Varying an antibody Fv against a bacterial RNA-binding protein

The starting design is an antibody Fv that sits across strands and loops of a bacterial RNA-binding protein.

Target: MAQTEHNDVILESTITCPHCGHQQLERMPVNACVHFYDCVGCGQMLRPRPGDCCVFCSYGSVKCPSCQ

Starting design: VH: EVQLVESGPALVKPTQTLTLTCSFSGFSLDDENVFLSWIRQPPGKALEWLALILHFEGEDYITYSSSLKTRLTISKDTSKSQVVLTMTNMDPVDTATYYCARTYPKNPGEGSAFDLWGRGTLVTVSS VL: QPVLTQPPSASGTPGQRVTISCSGSSSNIGRSYVSWYQQVPGTAPKLLIYGNSNRASGVPDRFSGSKSATSASLAISGLQSEDEADYYCAARDLSLGSEMVFGGGTKLTVL

Here is the predicted structure of the unmutated complex.
Amino acid sequence: MAQTEHNDVILESTITCPHCGHQQLERMPVNACVHFYDCVGCGQMLRPRPGDCCVFCSYGSVKCPSCQ
Amino acid sequence: EVQLVESGPALVKPTQTLTLTCSFSGFSLDDENVFLSWIRQPPGKALEWLALILHFEGEDYITYSSSLKTRLTISKDTSKSQVVLTMTNMDPVDTATYYCARTYPKNPGEGSAFDLWGRGTLVTVSS
Amino acid sequence: QPVLTQPPSASGTPGQRVTISCSGSSSNIGRSYVSWYQQVPGTAPKLLIYGNSNRASGVPDRFSGSKSATSASLAISGLQSEDEADYYCAARDLSLGSEMVFGGGTKLTVL
């Protein structure tokens, strides 16, 4: 779920699990990077792909706040 | 065998920097799906998570407790099978047993668990 | 101040069933898996339950865990004297990134 307003930080991002396809809307923390995340659907631990700073950058519809 | 051993000074004076070492054996920190955390417990009080480090696909990921992050640094030395925690500006309220603990998420849900703990090392900040 | 709330104490007699609650929020227990630890005084914590309800290797089946919404529960059936210990719940808190948070602990006394 991407929502774009110029100059605004977007805090909602939908993670799509690469293992099971489950989609989960999350509100991203502004002051912390999420380096790993348990999939709500299957329980597998998600980690950022190489080069990404957080799980939202890898699997989210919107990048984490620090990368916006 | 698989184990974790904490080491460091038993006594530290206020304002000094604490350095703790976790020596591990029986697994590789550079192995995927393994991370180490530091957790402390003041005498008679609850457990408090401090920091973690993991290595994944050529990169290290580090997370600190938000309340203590300005005082903490975690690093690793894979050639020595060690993880090191430093904590600056020690205060008597930091007196605690400090534990090293492992997360090894082979099964769903294990990523939010500590399956192996060291015996802990008591650090007293002088009264 | 622990993020997860547990009763500070619980008690039972041998053979009874005891439950220990752990209350959290939508950012931790509501989004993440709960783990439980037993700590015998003077020793390191030991993993009892992971993934809300799965027993760790070697843990007797009289220990069980469950989760509902933002709360979790540890149950001990057939209570034994060696179960006297401190018990802690833990979960990851998404609002804090990847931090783990613990309950305040419950001292279980076997009468």
């Amino acid at each position: 779920m991407a929502q774009t307003e110029h100059n605004d930080v977007i805090l909602e991002s939908t993670i799509t699990c690469p293992h099971c396809g489950h989609q989960q809307l999350e509100r991203m923390p502004v002051n912390a990077c999420v380096h790993f995340y348990d999939c709500v659907g299957c329980g597998q631990m998600l980690r950022p792909r190489p080069g990404d700073c957080c799980v939202f950058c890898s699997y989210g519809s919107v990048k984490c706040p620090s990368c916006q | 065998e698989v184990q974790l051993v904490e080491s460091g000074p038993a006594l530290v004076k206020p304002t000094q920097t604490l350095t703790l070492t976790c020596s591990f054996s029986g697994f590789s920190l550079d192995d995927e799906n393994v991370f180490l955390s530091w957790i402390r417990q003041p005498p008679g009080k609850a457990l408090e998570w401090l920091a973690l480090i993991l290595h994944f696909e050529g990169e290290d990921y580090i997370t600190y407790s938000s309340s203590l992050k300005t005082r903490l640094t975690i690093s690793k030395d894979t050639s020595k099978s060690q993880v090191v925690l430093t904590m600056t500006n020690m205060d008597p309220v930091d007196t605690a047993t400090y534990y090293c603990a492992r997360t090894y998420p082979k099964n769903p849900g294990e990523g939010s668990a500590f399956d192996l703990w060291g015996r802990g090392t008591l650090v007293t900040v002088s009264s | 101040q622990p993020v997860l709330t547990q009763p500070p104490s619980a008690s039972g007699t041998p053979g009874q069933r005891v439950t220990i609650s752990c209350s959290g929020s939508s950012s931790n227990i509501g989004r993440s898996y709960v783990s439980w630890y037993q700590q015998v005084p003077g020793t390191a914590p030991k993993l009892l339950i992971y993934g809300n309800s799965n027993r760790a290797s070697g843990v007797p089946d009289r220990f069980s865990g469950s989760k509902s919404a933002t709360s979790a529960s540890l149950a001990i059936s057939g209570l034994q004297s060696e179960d006297e210990a401190d018990y802690y719940c833990a979960a990851r808190d998404l609002s804090l990134g990847s931090e783990m948070v613990f309950g305040g602990g419950t001292k279980l006394t076997v009468l």

All structures and effects here are computational predictions, with no experimental confirmation. Numbering runs sequentially along each chain, and residues without a heavy-chain or light-chain label belong to the target.

Heavy-chain Phe35, Leu52 and Leu54 gather around target Phe36, joined by light-chain Arg92 and Ser98. CDR-H2 also reaches His35, Arg47 and Pro50, CDR-H3 and light-chain Tyr33 meet Asp38 and Gly43, and light-chain Leu94 rests on Glu26 and Val34.

The first variant combines heavy-chain p.His55Pro with light-chain p.Arg31Ser and p.Ser95Met. The histidine has no steady contact, the arginine forms a salt bridge with Glu26, and the serine grazes Pro29. The variant is predicted to bind more tightly and becomes the parent sequence. The proline backbone hydrogen-bonds to Arg47 and methionine lies against Met28 and Pro29, which may outweigh the lost salt bridge.

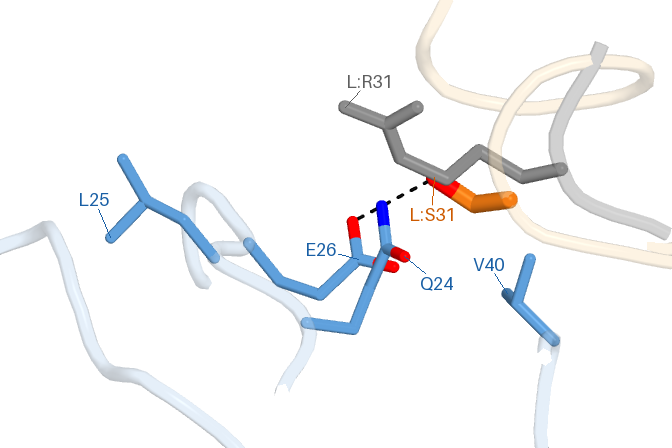
Light-chain p.Arg31Ser, old side chain gray and new orange, with target Gln24, Leu25, Glu26 and Val40 in blue. Dashes in these pictures mark polar contacts in a single prediction; the description keeps to bonds found in a majority of the models.

Heavy-chain p.Tyr61Asn and light-chain p.Leu94Phe replace a tyrosine on His35 and Phe36 and a leucine on Glu26, Val34 and target Phe56. Predicted binding is severely impaired. Asparagine only brushes His35 and phenylalanine keeps just Val34, suggesting poorer fit at both sites.

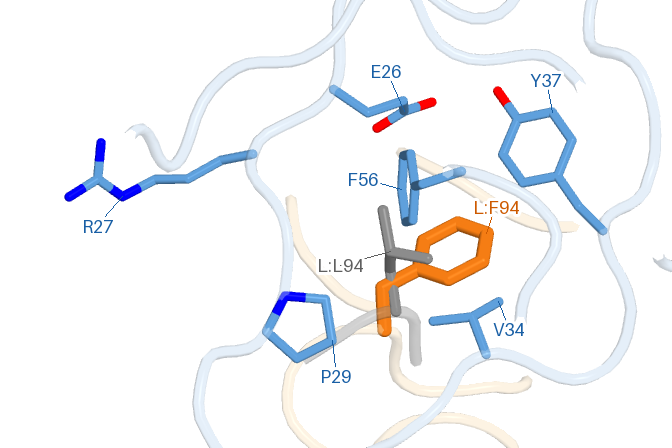
Light-chain p.Leu94Phe with target Glu26, Val34 and Phe56.

Heavy-chain p.Leu52Phe and p.Phe56Trp enlarge a leucine on Phe36 and a phenylalanine on His35 and Pro48. The modelled binder is about as sticky as before, so the parent sequence stays. The new phenylalanine retains Phe36 and tryptophan covers Arg47 and Pro48, apparently an even trade.

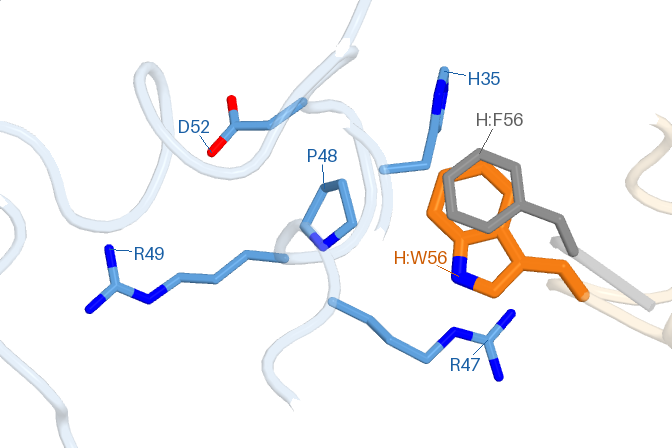
Heavy-chain p.Phe56Trp with target His35, Arg47 and Pro48.

Heavy-chain p.Glu57Ser replaces a glutamate touching Pro50 and the Gly51 backbone, while light-chain p.Leu94Gly replaces the leucine on Val34. Together they are a large predicted setback. Serine makes no steady contact and glycine scarcely reaches the target, so both side chains are probably too small.

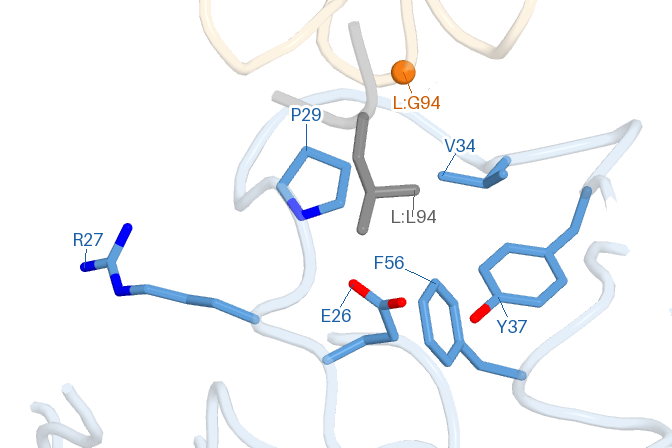
Light-chain p.Leu94Gly with target Glu26, Pro29 and Val34.

Heavy-chain p.Tyr61His alters the ring on His35 and Phe36, and light-chain p.Ser98Trp replaces a serine bonded to the Phe36 backbone. This variant is expected to bind about as tightly as the parent sequence and is not kept. Histidine hydrogen-bonds to His35, while tryptophan keeps the backbone bond and covers Val34, Phe36 and Tyr37. Lost packing by light-chain Met95 may offset those gains.

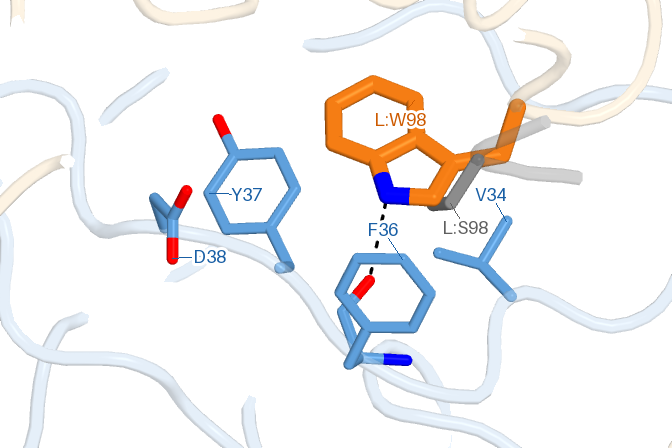
Light-chain p.Ser98Trp with target Val34, Phe36 and Tyr37.

Heavy-chain p.Pro55Trp and p.Gly111Arg replace the proline bonded to Arg47 and a glycine skimming Asp38 and Met45. Computed binding is greatly impaired. No reliable pose emerges, so contacts cannot explain why.

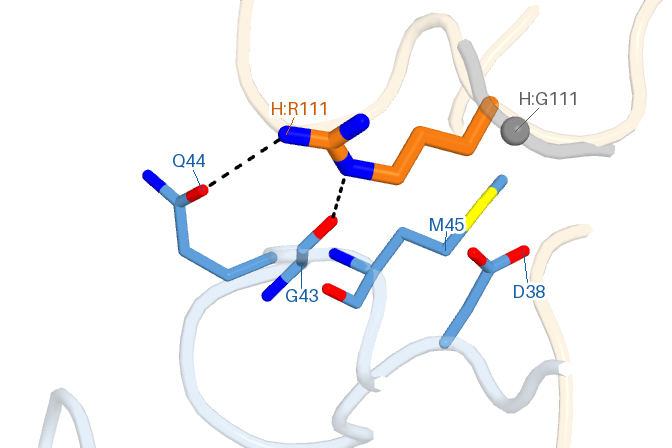
Heavy-chain p.Gly111Arg with target Asp38 and Met45.

Light-chain p.Ser31Asn, p.Tyr33Val and p.Leu94Gly change a serine near Glu26, a tyrosine spanning Asp38, Cys39, Val40 and Gly43, and the leucine on Val34. They leave the modelled binder far less sticky. None of the replacements makes more than glancing contact, and losing two packing side chains at once is the likely cause.

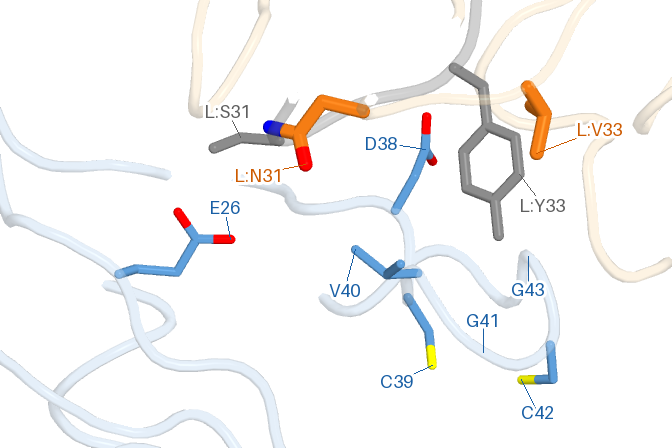
Light-chain p.Tyr33Val and p.Ser31Asn with target Glu26, Asp38 and Gly43.

Heavy-chain p.Pro108Asp, p.Gly109Ile and p.Gly111His alter CDR-H3, where the proline touches Gly43, the first glycine bonds to it backbone to backbone, and the second lies near Asp38. The predicted setback is large. Aspartate and isoleucine lose steady contact and histidine takes over Gly43, suggesting that the loop sits differently.

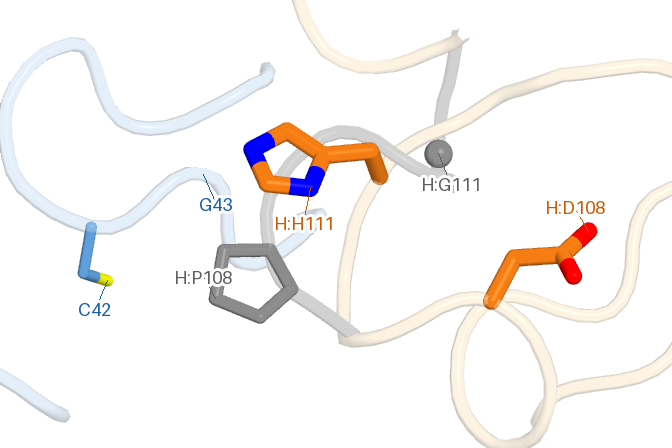
Heavy-chain p.Gly111His and p.Pro108Asp with target Cys42 and Gly43, the old binder overlaid on the new pose.

Heavy-chain p.Phe56Tyr and p.Gly111Ile change the ring on His35 and Pro48 and the glycine near Asp38. The complex is predicted to be less tight. Tyrosine trades Pro48 for Arg47, and isoleucine presses against Phe36, Asp38 and Met45. Covering a carboxylate with hydrocarbon may cost more than the added packing returns.

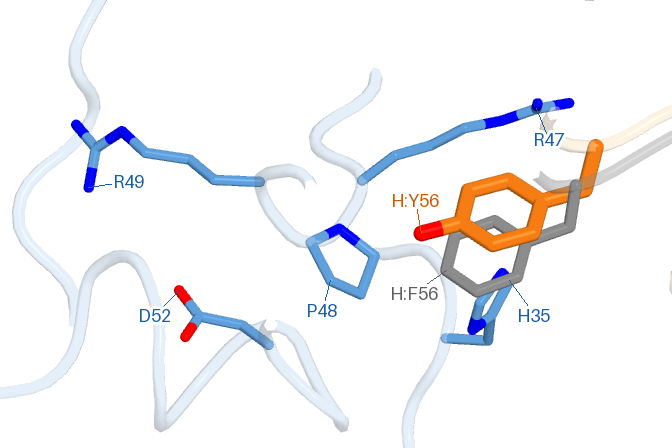
Heavy-chain p.Phe56Tyr with target His35, Arg47 and Pro48.

Heavy-chain p.Phe35Val and p.Gly111Phe replace a ring on Phe36 and Met45 and that same glycine. Predicted binding is impaired. Valine keeps only Phe36, while the new ring meets Asp38 and Gly43. Lost Met45 packing or a crowded CDR-H3 could be responsible.

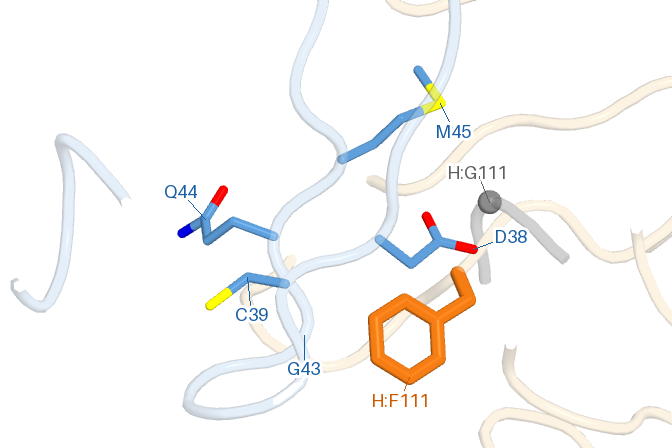
Heavy-chain p.Gly111Phe with target Asp38, Gly43 and Met45.

Heavy-chain p.Phe35Ile and light-chain p.Ser98Asp change the ring on Phe36 and Met45 and the serine bonded to Phe36. They make the modelled binder stickier, and both enter the parent sequence. Isoleucine, unlike valine, keeps both partners. Aspartate lies along Val34, His35 and Phe36 and bonds to the backbone of the last two, plausibly because a carboxylate can accept hydrogen bonds from neighbouring amides.

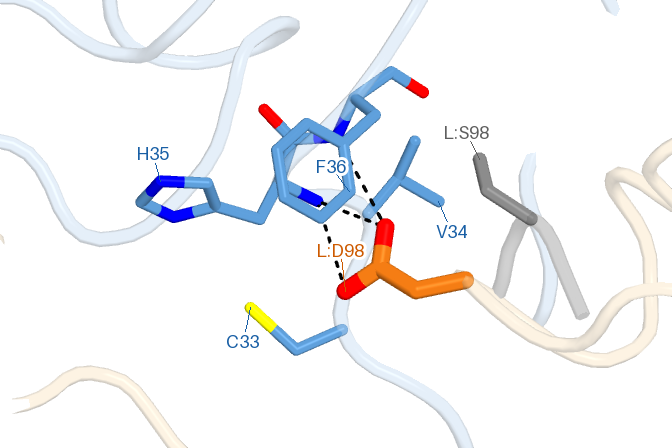
Light-chain p.Ser98Asp with target Val34, His35 and Phe36.

Heavy-chain p.Tyr61Leu and light-chain p.Tyr33Phe replace one tyrosine on His35 and another bonded to the backbone of Cys39, Val40 and Gly43. The pair is predicted to be roughly neutral and is not kept. Leucine still touches His35, and phenylalanine covers the loop without those bonds, suggesting that the ring matters more than its hydroxyl.

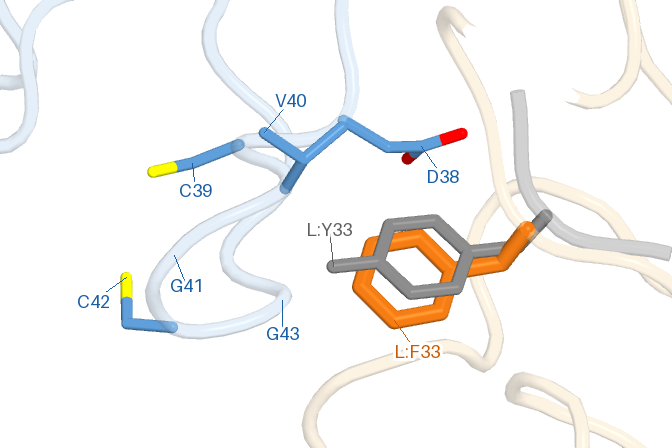
Light-chain p.Tyr33Phe with target Cys39, Val40 and Gly43.

Heavy-chain p.Phe56Val and light-chain p.Gly97Asn replace the ring on His35 and Pro48 and a glycine grazing Ala32, Cys33 and Val34. The variant is expected to bind less tightly. Asparagine gains Ala32, but valine only brushes Arg47 and heavy-chain Glu57 lets go of Pro50 and Gly51, so CDR-H2 probably loosens.

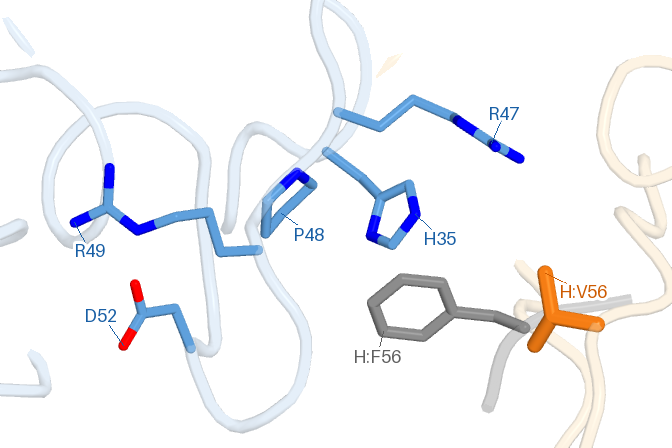
Heavy-chain p.Phe56Val with target His35, Arg47 and Pro48.

Heavy-chain p.Tyr61His and p.Gly111Lys change the tyrosine on His35 and the glycine near Asp38 and Met45. Computed binding is impaired. Histidine retains His35, while lysine meets Gly43 without forming a salt bridge to Asp38. Since this histidine appears earlier in a neutral variant, lysine is the likelier cause, though neither is tested alone.

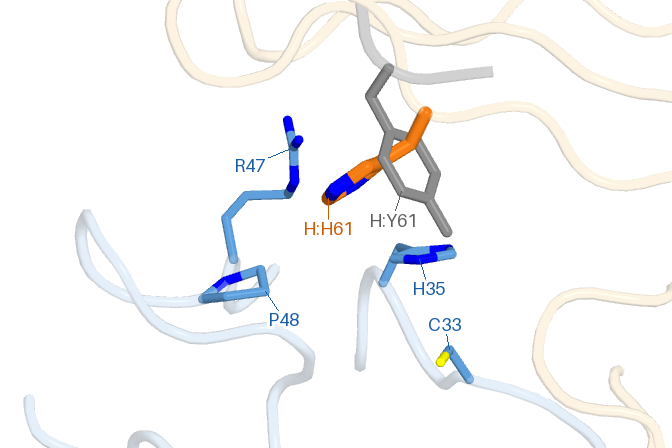
Heavy-chain p.Tyr61His with target His35 and Pro48.

Light-chain p.Ser31Arg, p.Met95Ser and p.Asp98Ser restore starting residues at positions touching, respectively, Glu26, Met28 and Pro29, and Val34 through Phe36. The modelled binder becomes less sticky. The Glu26 salt bridge returns, but apparently cannot repay losses that include the methionine packing and the His35 backbone bond.

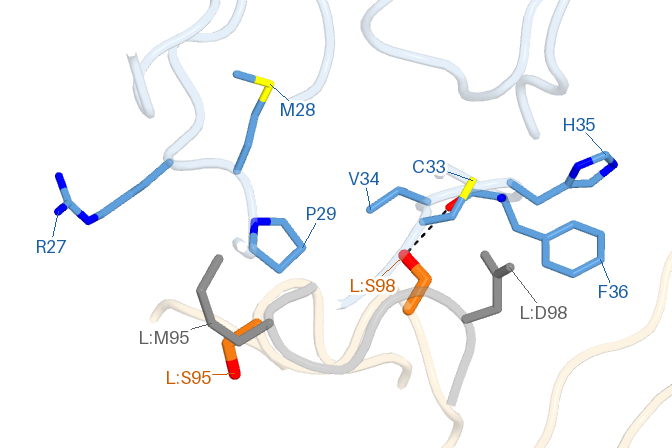
Light-chain p.Asp98Ser and p.Met95Ser with target Met28, Pro29, His35 and Phe36.

Heavy-chain p.Leu54Ala and p.Gly109Trp replace a leucine on Phe36 and the glycine bonded to Gly43. The pair is a predicted improvement and joins the parent sequence. Alanine largely releases Phe36, while tryptophan preserves the backbone bond and spreads over Val40, Cys42 and Gly43. That added surface plausibly drives the gain, although the changes are not separated.

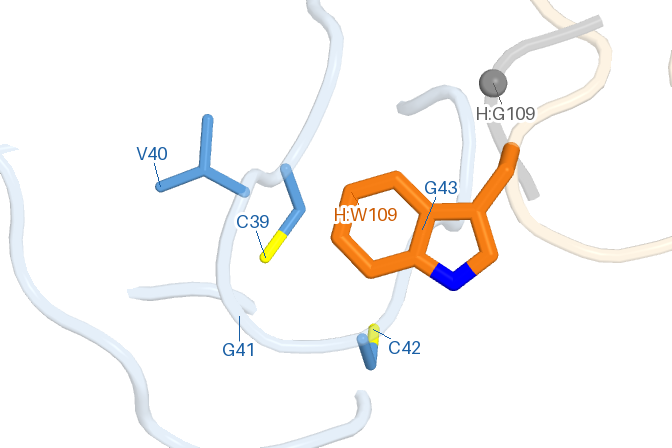
Heavy-chain p.Gly109Trp with target Val40, Cys42 and Gly43.

Heavy-chain p.Phe56Gln and light-chain p.Leu94Gln replace the ring on His35, Arg47 and Pro48 and the leucine on Glu26, Val34 and target Phe56. The complex is predicted to be less tight. Both glutamines merely graze the target, suggesting that flexible polar side chains substitute poorly for this hydrophobic packing.

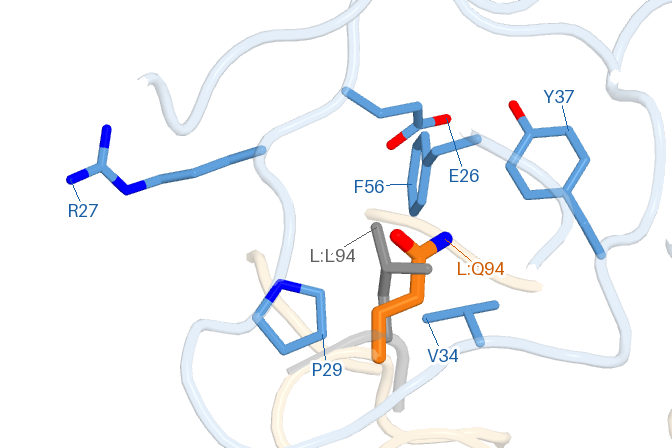
Light-chain p.Leu94Gln with target Glu26, Val34 and Phe56.

The best design overall carries heavy-chain p.Phe35Ile, p.Leu54Ala, p.His55Pro and p.Gly109Trp with light-chain p.Arg31Ser, p.Ser95Met and p.Ser98Asp. It is predicted to bind far better than the start, with a confidently modelled interface.

Final design: VH: EVQLVESGPALVKPTQTLTLTCSFSGFSLDDENVILSWIRQPPGKALEWLALIAPFEGEDYITYSSSLKTRLTISKDTSKSQVVLTMTNMDPVDTATYYCARTYPKNPWEGSAFDLWGRGTLVTVSS VL: QPVLTQPPSASGTPGQRVTISCSGSSSNIGSSYVSWYQQVPGTAPKLLIYGNSNRASGVPDRFSGSKSATSASLAISGLQSEDEADYYCAARDLMLGDEMVFGGGTKLTVL

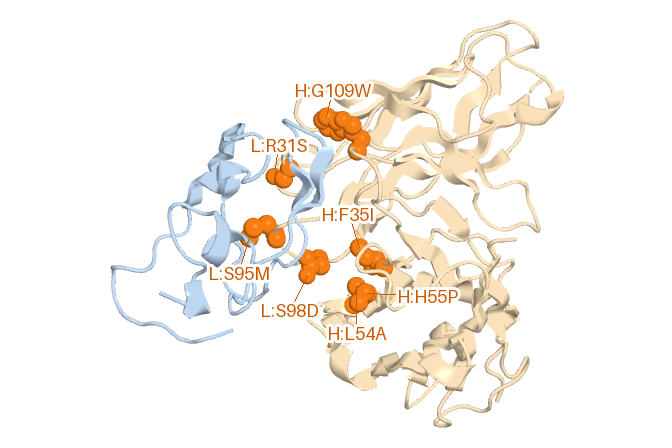
The final complex, target pale blue and binder pale orange, with side chains that differ from the start as orange spheres.

For this target, the predictions favor hydrophobic cover over Phe36 and Met45, as from heavy-chain Ile35, beside an acceptor such as light-chain Asp98 for the His35 and Phe36 backbone. They favor aromatic rings on the loop around Val40 and Gly43, from light-chain Tyr33 and heavy-chain Trp109, and another near Pro48, from heavy-chain Phe56. Light-chain Leu94 and Met95 supply nonpolar packing on Val34 and Pro29, and heavy-chain Pro55 offers its backbone to Arg47.

The predictions disfavor replacing light-chain Leu94, swapping the rings of light-chain Tyr33 or heavy-chain Phe56 for smaller nonaromatic side chains, breaking the CDR-H3 backbone bond to Gly43, and putting bulk at heavy-chain Gly111. Because every variant combines changes, each of these single-position preferences remains an inference.